The target is the bacterial nitrogen regulatory protein P-II.

Target sequence: MKKIEAIIRSSHFYPVKDALHKIGIDFFTFQDVKGVGNQKSEKTIYRGQEYDLGSIARTKITIVASNDSVDEIINAILCSARTGEIGDGKIFISPIEQAIRIRSGERDITAL

Starting minibinder: NKLSEEVREKALEIFAEIIEANKGNKEDVRDIKPYKESFLMAYNRGDASSLLYLLKNLIEEFGNDPEIRKKLIELFFDIKEEAESQ

Co-folded model of the target and the binder:
Amino acid sequence: MKKIEAIIRSSHFYPVKDALHKIGIDFFTFQDVKGVGNQKSEKTIYRGQEYDLGSIARTKITIVASNDSVDEIINAILCSARTGEIGDGKIFISPIEQAIRIRSGERDITAL
Amino acid sequence: NKLSEEVREKALEIFAEIIEANKGNKEDVRDIKPYKESFLMAYNRGDASSLLYLLKNLIEEFGNDPEIRKKLIELFFDIKEEAESQ
Repeated sequence: MKKIEAIIRSSHFYPVKDALHKIGIDFFTFQDVKGVGNQKSEKTIYRGQEYDLGSIARTKITIVASNDSVDEIINAILCSARTGEIGDGKIFISPIEQAIRIRSGERDITAL
Repeated sequence: NKLSEEVREKALEIFAEIIEANKGNKEDVRDIKPYKESFLMAYNRGDASSLLYLLKNLIEEFGNDPEIRKKLIELFFDIKEEAESQ
């Protein structure tokens, strides 16, 4: 089993959700995240006053899946989230030692 | 269920205003068009939860202009009320 964590532009949340749905991935979590990076549109000081410019919003999507599904999930995210510009985000893949369904105590693939 | 055409029309007006407001700002690399596309996809599916999530992020990215912020907040609550009345 692998954990797939994708940090994407929040503007692309629904295309990614839709692409994942089309390959049968309907269960995942998502959350707002803030990143520190080279985002050149963020801040301006004007006439001695600071003002809060908008920032590029980010969403972290977390999916746990069987090893056989990982490449398909990665491709779905890449194809739906990519713009080609700086700030498109990253995908992190990590092994999961165990998954346990809280309700039943089922383990690993049967817990998914 | 299906959200009203009024919601769609209000959203399109707000997107047009954001585009116009950013027309001369070359330092701002934020692109509203993917938000517009995502909004319309979720609207066509009747996915109110995704619409509310997208609007929350729109307010964060594009809500520094007080007039735009007010309109985005009004749209957010219009959608929430329509979804709850269904």

All structures and binding effects here are predicted by computation, and none is measured in an experiment.

Problem: The starting design is the first parent. What happens with K56R and E61D, both in binder helix 3?

Solution: The mutant shows a predicted loss and is set aside. In the parent, K56 forms a salt bridge with target D32, while E61 rests against target S55, I56 and A57 and hydrogen-bonds to the A57 backbone. Both swaps keep their charge but alter shape or reach, which may matter here. The mutant cannot be placed reliably, so its contacts are unknown.

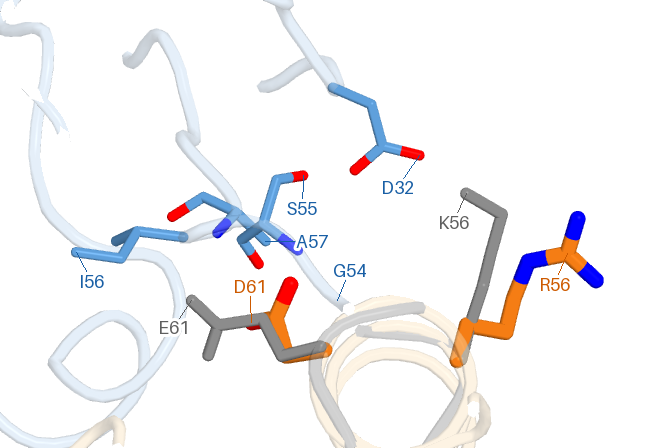
K56R and E61D overlaid on the parent's pose near target D32 and G54 to A57, with old side chains gray, new ones orange and target residues blue. Only one of the repeated predictions is pictured each time, with dashes for its possible hydrogen bonds; some don't hold up in repeat predictions, and the text doesn't count them.

Problem: How does the binder fare with P34S in helix 2 and S50V in helix 3?

Solution: The modelled interface deteriorates sharply, leaving no dependable pose. The parent's P34 lies against target H12, and its S50 touches target Y14 and hydrogen-bonds to target K17. Valine has no hydroxyl for that bond, a plausible cost, though P34S may contribute too.

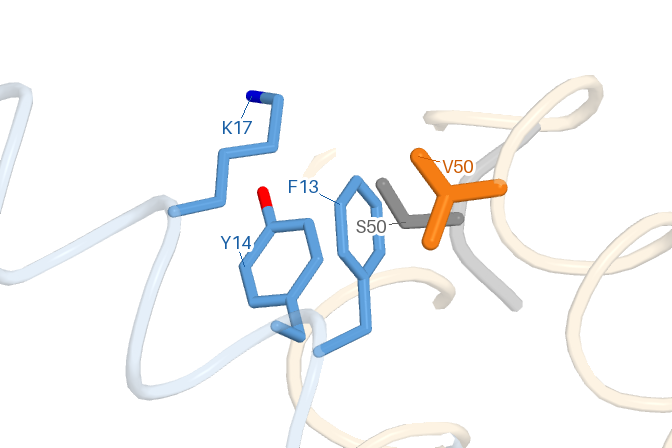
S50V beside target F13, Y14 and K17.

Problem: What follows from D47S, in the loop before helix 3, with Y53F in that helix?

Solution: A large predicted loss follows, and the binding mode becomes uncertain. Binder D47 normally touches target Y14 and pairs with target K17. Binder Y53 sits against target F13, F30, D32 and T59, hydrogen-bonding to the last two. The swaps remove a charge and a hydroxyl, and either could account for the result.

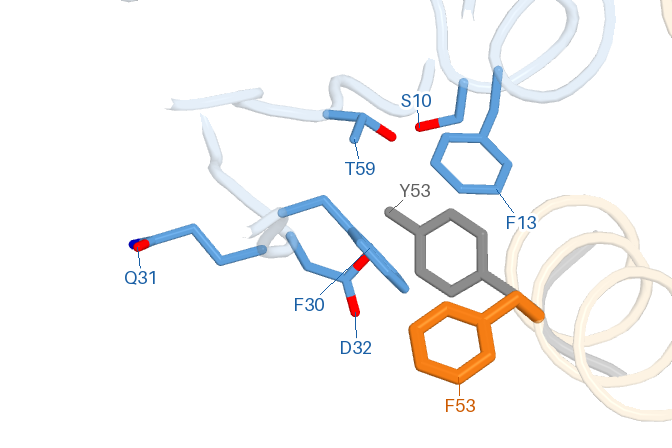
Y53F overlaid on the parent's pose among target F13, F30, D32 and T59.

Problem: What does F77D, in binder helix 4, do alone?

Solution: It brings a large predicted gain, and this mutant becomes the parent. Neither side chain makes steady contact with the target, but the pose shifts. Binder R30 and D31 gain salt bridges with target E85 and R9, respectively. Binder N57 stops packing against target A57, E61 leaves target I56, and E60 comes near the like-charged target D32. The effect appears indirect, perhaps through altered helix packing.

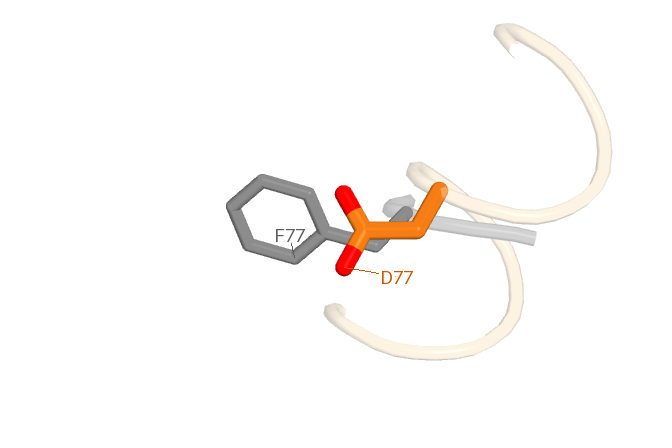
F77D, with no target residue near enough to draw.

Problem: With D77 in place, what comes of S50M and E60A in helix 3?

Solution: The predicted loss is large, and no pose can be trusted. Alanine removes the negative charge near target D32, which might seem helpful. Methionine, however, replaces the small serine that touches target Y14 and bonds to K17. Crowding and the missing hydroxyl may outweigh any relief, although the swaps are not tested separately.

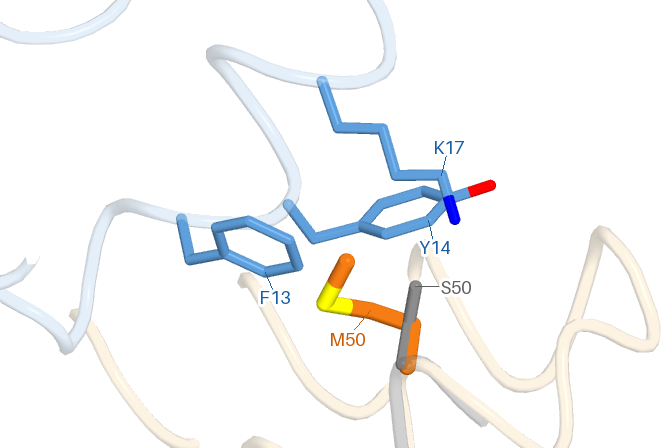
S50M overlaid on the parent's pose by target F13, Y14 and K17.

Problem: How does helix 2 take Y35K and A42M?

Solution: The modelled interface deteriorates greatly, with the binder's placement unresolved. The parent's Y35 covers target S10 and S11, and its A42 meets target Y14. Lysine trades a flat ring for a flexible, charged chain, while methionine needs more room than alanine. Either could disturb the fit.

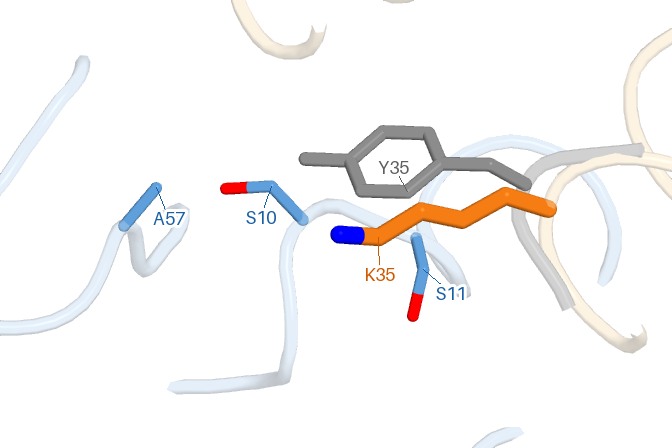
Y35K overlaid on the parent's pose near target S10, S11 and A57.

Problem: Suppose A42M is paired with E60W in helix 3 instead. What changes?

Solution: This gives a predicted loss, so the parent stays. In a shifted pose, M42 still meets target Y14. Binder W60 lies against target K34, D52 and A57, hydrogen-bonds to S55 and makes a backbone bond with G54. Binder V29 also picks up target R9, I56 and E85. Yet the binder's R30 and D31 salt bridges disappear, along with its S38 bond to the target S11 backbone. The new contacts apparently fail to repay those given up.

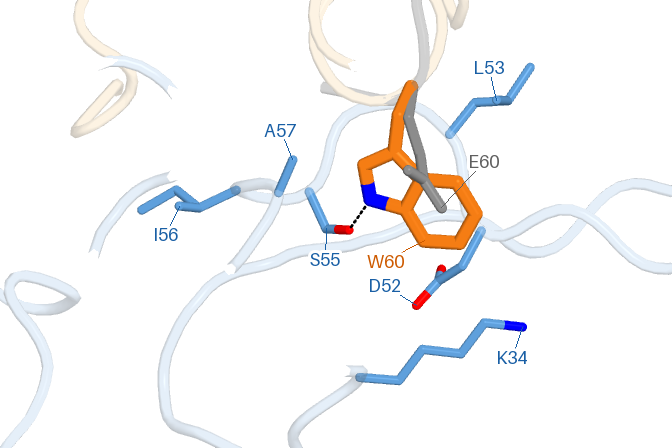
E60W near target K34, D52, S55 and A57, with the parent overlaid on the new pose.

Problem: What is the effect of R30K and R45L, both in helix 2?

Solution: The result is a large predicted loss, without a credible docking arrangement. In the parent, R30 pairs with target E85, and R45 touches target Y14 and pairs with D18. Each also lies near a positive target residue, R9 and K22 respectively. Leucine would remove the latter repulsion but cannot form the D18 bridge, and lysine has less reach than arginine. Either shortfall could matter.

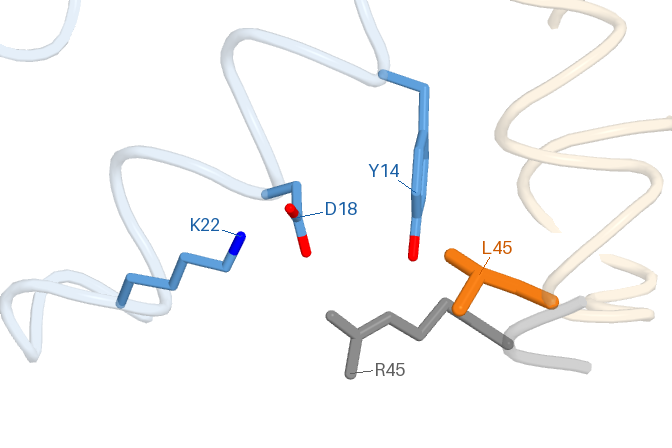
R45L overlaid on the parent's pose beside target Y14, D18 and K22.

Problem: Does N64H, in the loop after helix 3, make a difference?

Solution: The modelled interface is essentially unchanged, and N64 is kept. Although N64 touches target L53 in the starting design, neither it nor histidine has a steady partner in the current pose, which probably explains the indifference.

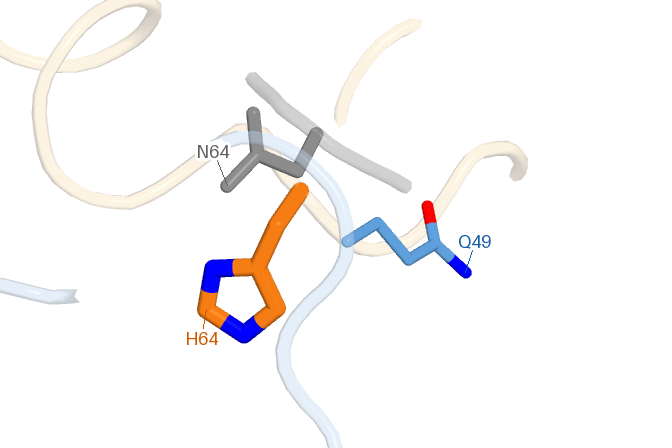
N64H with target Q49.

Problem: What happens when helix 3 receives Y53F and K56F?

Solution: The modelled interface deteriorates severely, and no convincing pose emerges. The parent engages target D32 through both the Y53 hydroxyl and the K56 charge, and Y53 also bonds to target T59. Phenylalanine can do none of this and may leave D32 poorly satisfied. Both Y53F mutants fare badly, though each carries another swap.

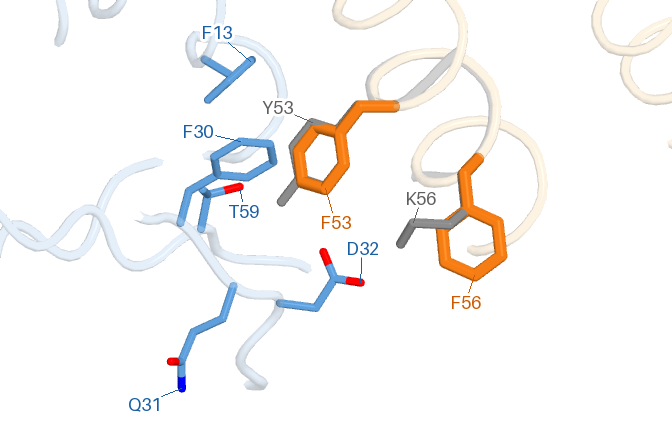
Y53F and K56F overlaid on the parent's pose near target F13, F30, D32 and T59.

Problem: How do S50G and L54F, a turn apart in helix 3, compare with the parent?

Solution: They produce a large predicted loss and an undetermined pose. Glycine gives up the side chain that meets target Y14 and K17. Binder L54 only grazes target S10, S11, F13 and Y14, but a phenyl ring might crowd them. Valine, methionine and glycine at 50 all lack a hydroxyl, which suggests that it matters, although none is tested alone.

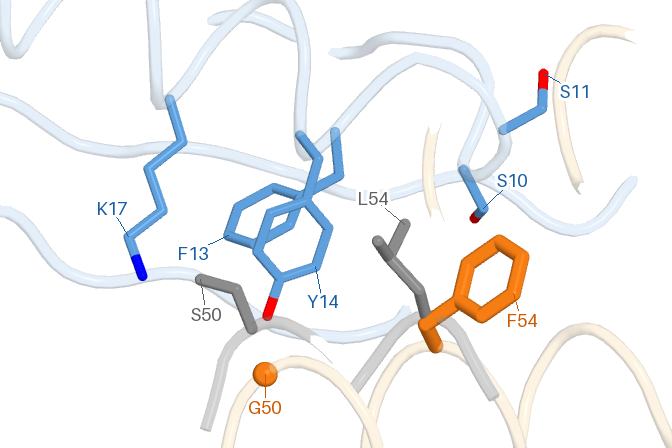
S50G and L54F beside target S10, S11, F13, Y14 and K17.

Problem: What does N57G do by itself in helix 3?

Solution: It causes a large predicted loss, with no reliable placement on the target. The parent's N57 rests against target S10. Glycine removes that side chain and also tends to destabilize helices, so the cost could lie in packing, folding or both.

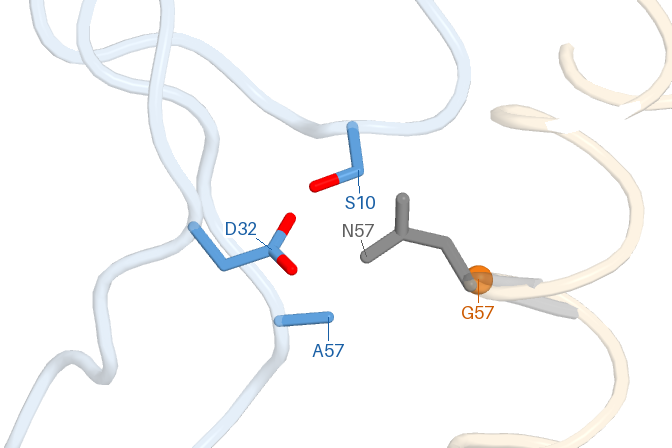
N57G overlaid on the parent's pose near target S10, D32 and A57.

Problem: What results from D31Q in helix 2 with L51M in helix 3?

Solution: The modelled interface improves, and both swaps pass into the new parent. Binder D31's salt bridge with target R9 gives way to a glancing contact between Q31 and target S11, and binder R30 loses its bridge to target E85. Position 51 has no steady target contact before or after. These contacts do not explain the gain.

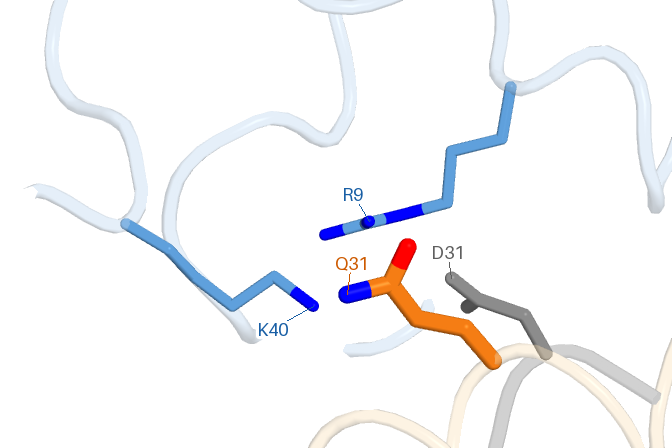
D31Q near target R9 and K40.

Problem: What if Q31D restores the aspartate while P34A changes the same helix?

Solution: There is a predicted gain, and this mutant becomes the parent. Binder D31 now hydrogen-bonds to target S11. A34 only brushes target S11 and H12, whereas proline packed against H12. Binder R30 regains target E85, and binder S38 adds a bond to the target Y14 backbone. Alanine may let the helix settle more favorably, but neither swap can take sole credit.

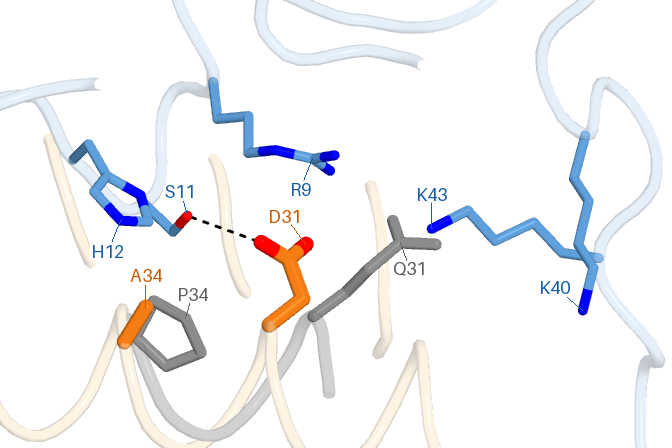
Q31D and P34A near target R9, S11, H12, K40 and K43.

Problem: How do N1H at the binder's N-terminus and D78S in helix 4 perform?

Solution: The prediction is about level, so neither is kept. Neither position holds a steady target contact with either side chain. Binder N57 regains its packing against target A57, to no evident benefit.

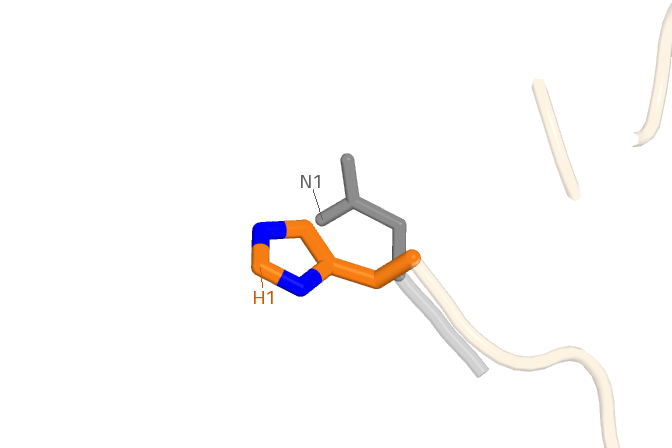
N1H, with the parent overlaid on the new pose and no target residue close enough to draw.

Problem: What is the outcome of Y43F and R45K in helix 2?

Solution: The modelled interface holds steady, and the parent is retained. Position 43 stays clear of the target, while K45 preserves arginine's packing against target Y14 and its salt bridge with D18. Binder E27 comes near the like-charged target E85 without an apparent overall cost. A long, positive side chain seems sufficient at 45.

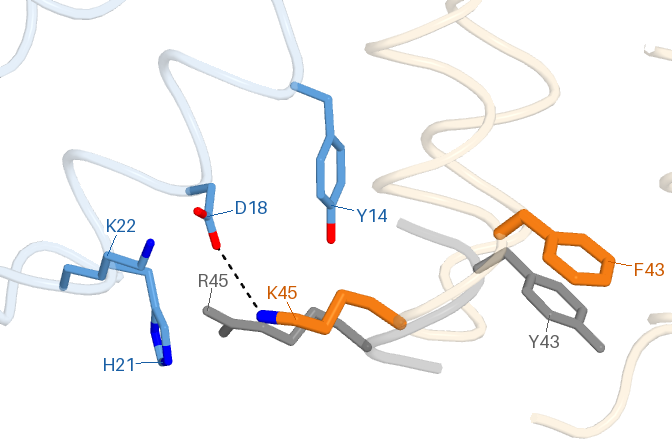
Y43F and R45K with target Y14, D18, H21 and K22.

The best design carries P34A, L51M and F77D. It shows a large predicted gain over the start, and its interface is modelled with confidence.

Final sequence: NKLSEEVREKALEIFAEIIEANKGNKEDVRDIKAYKESFLMAYNRGDASSMLYLLKNLIEEFGNDPEIRKKLIELFDDIKEEAESQ

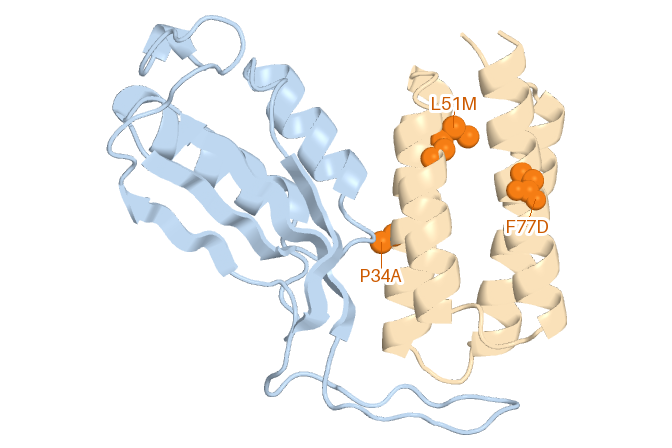
The final complex, with the target pale blue, the binder pale orange and side chains that differ from the start as orange spheres.

The predictions favor a binder that surrounds target Y14 and pairs with the charges beside it. Binder M41 and A42 supply nonpolar packing, arginine or lysine at 45 meets target D18, and acidic D47 and small, polar S50 meet target K17. On the target's strands, they favor tyrosine at binder 53, with its ring against F13 and F30 and its hydroxyl serving D32 and T59, supported by binder K56 and N57 at D32.

Along the target loop containing S10 and S11, the favored model uses aromatic Y35 and polar N57 for packing, and D31 and S38 for hydrogen bonds. Binder E27 and R30 add salt bridges to target K40 and E85. Aspartate at 77 is favored despite making no steady contact, and A34 and M51 are retained without individual evidence.

The predictions argue against glycine at 57 and, less directly because the swaps come in pairs, against removing the hydroxyls at 50 and 53, the ring at 35 or the charges at 45, 47 and 56. They also give no support for seeking extra contacts with a bulky residue at 60 at the expense of those helix 2 already makes.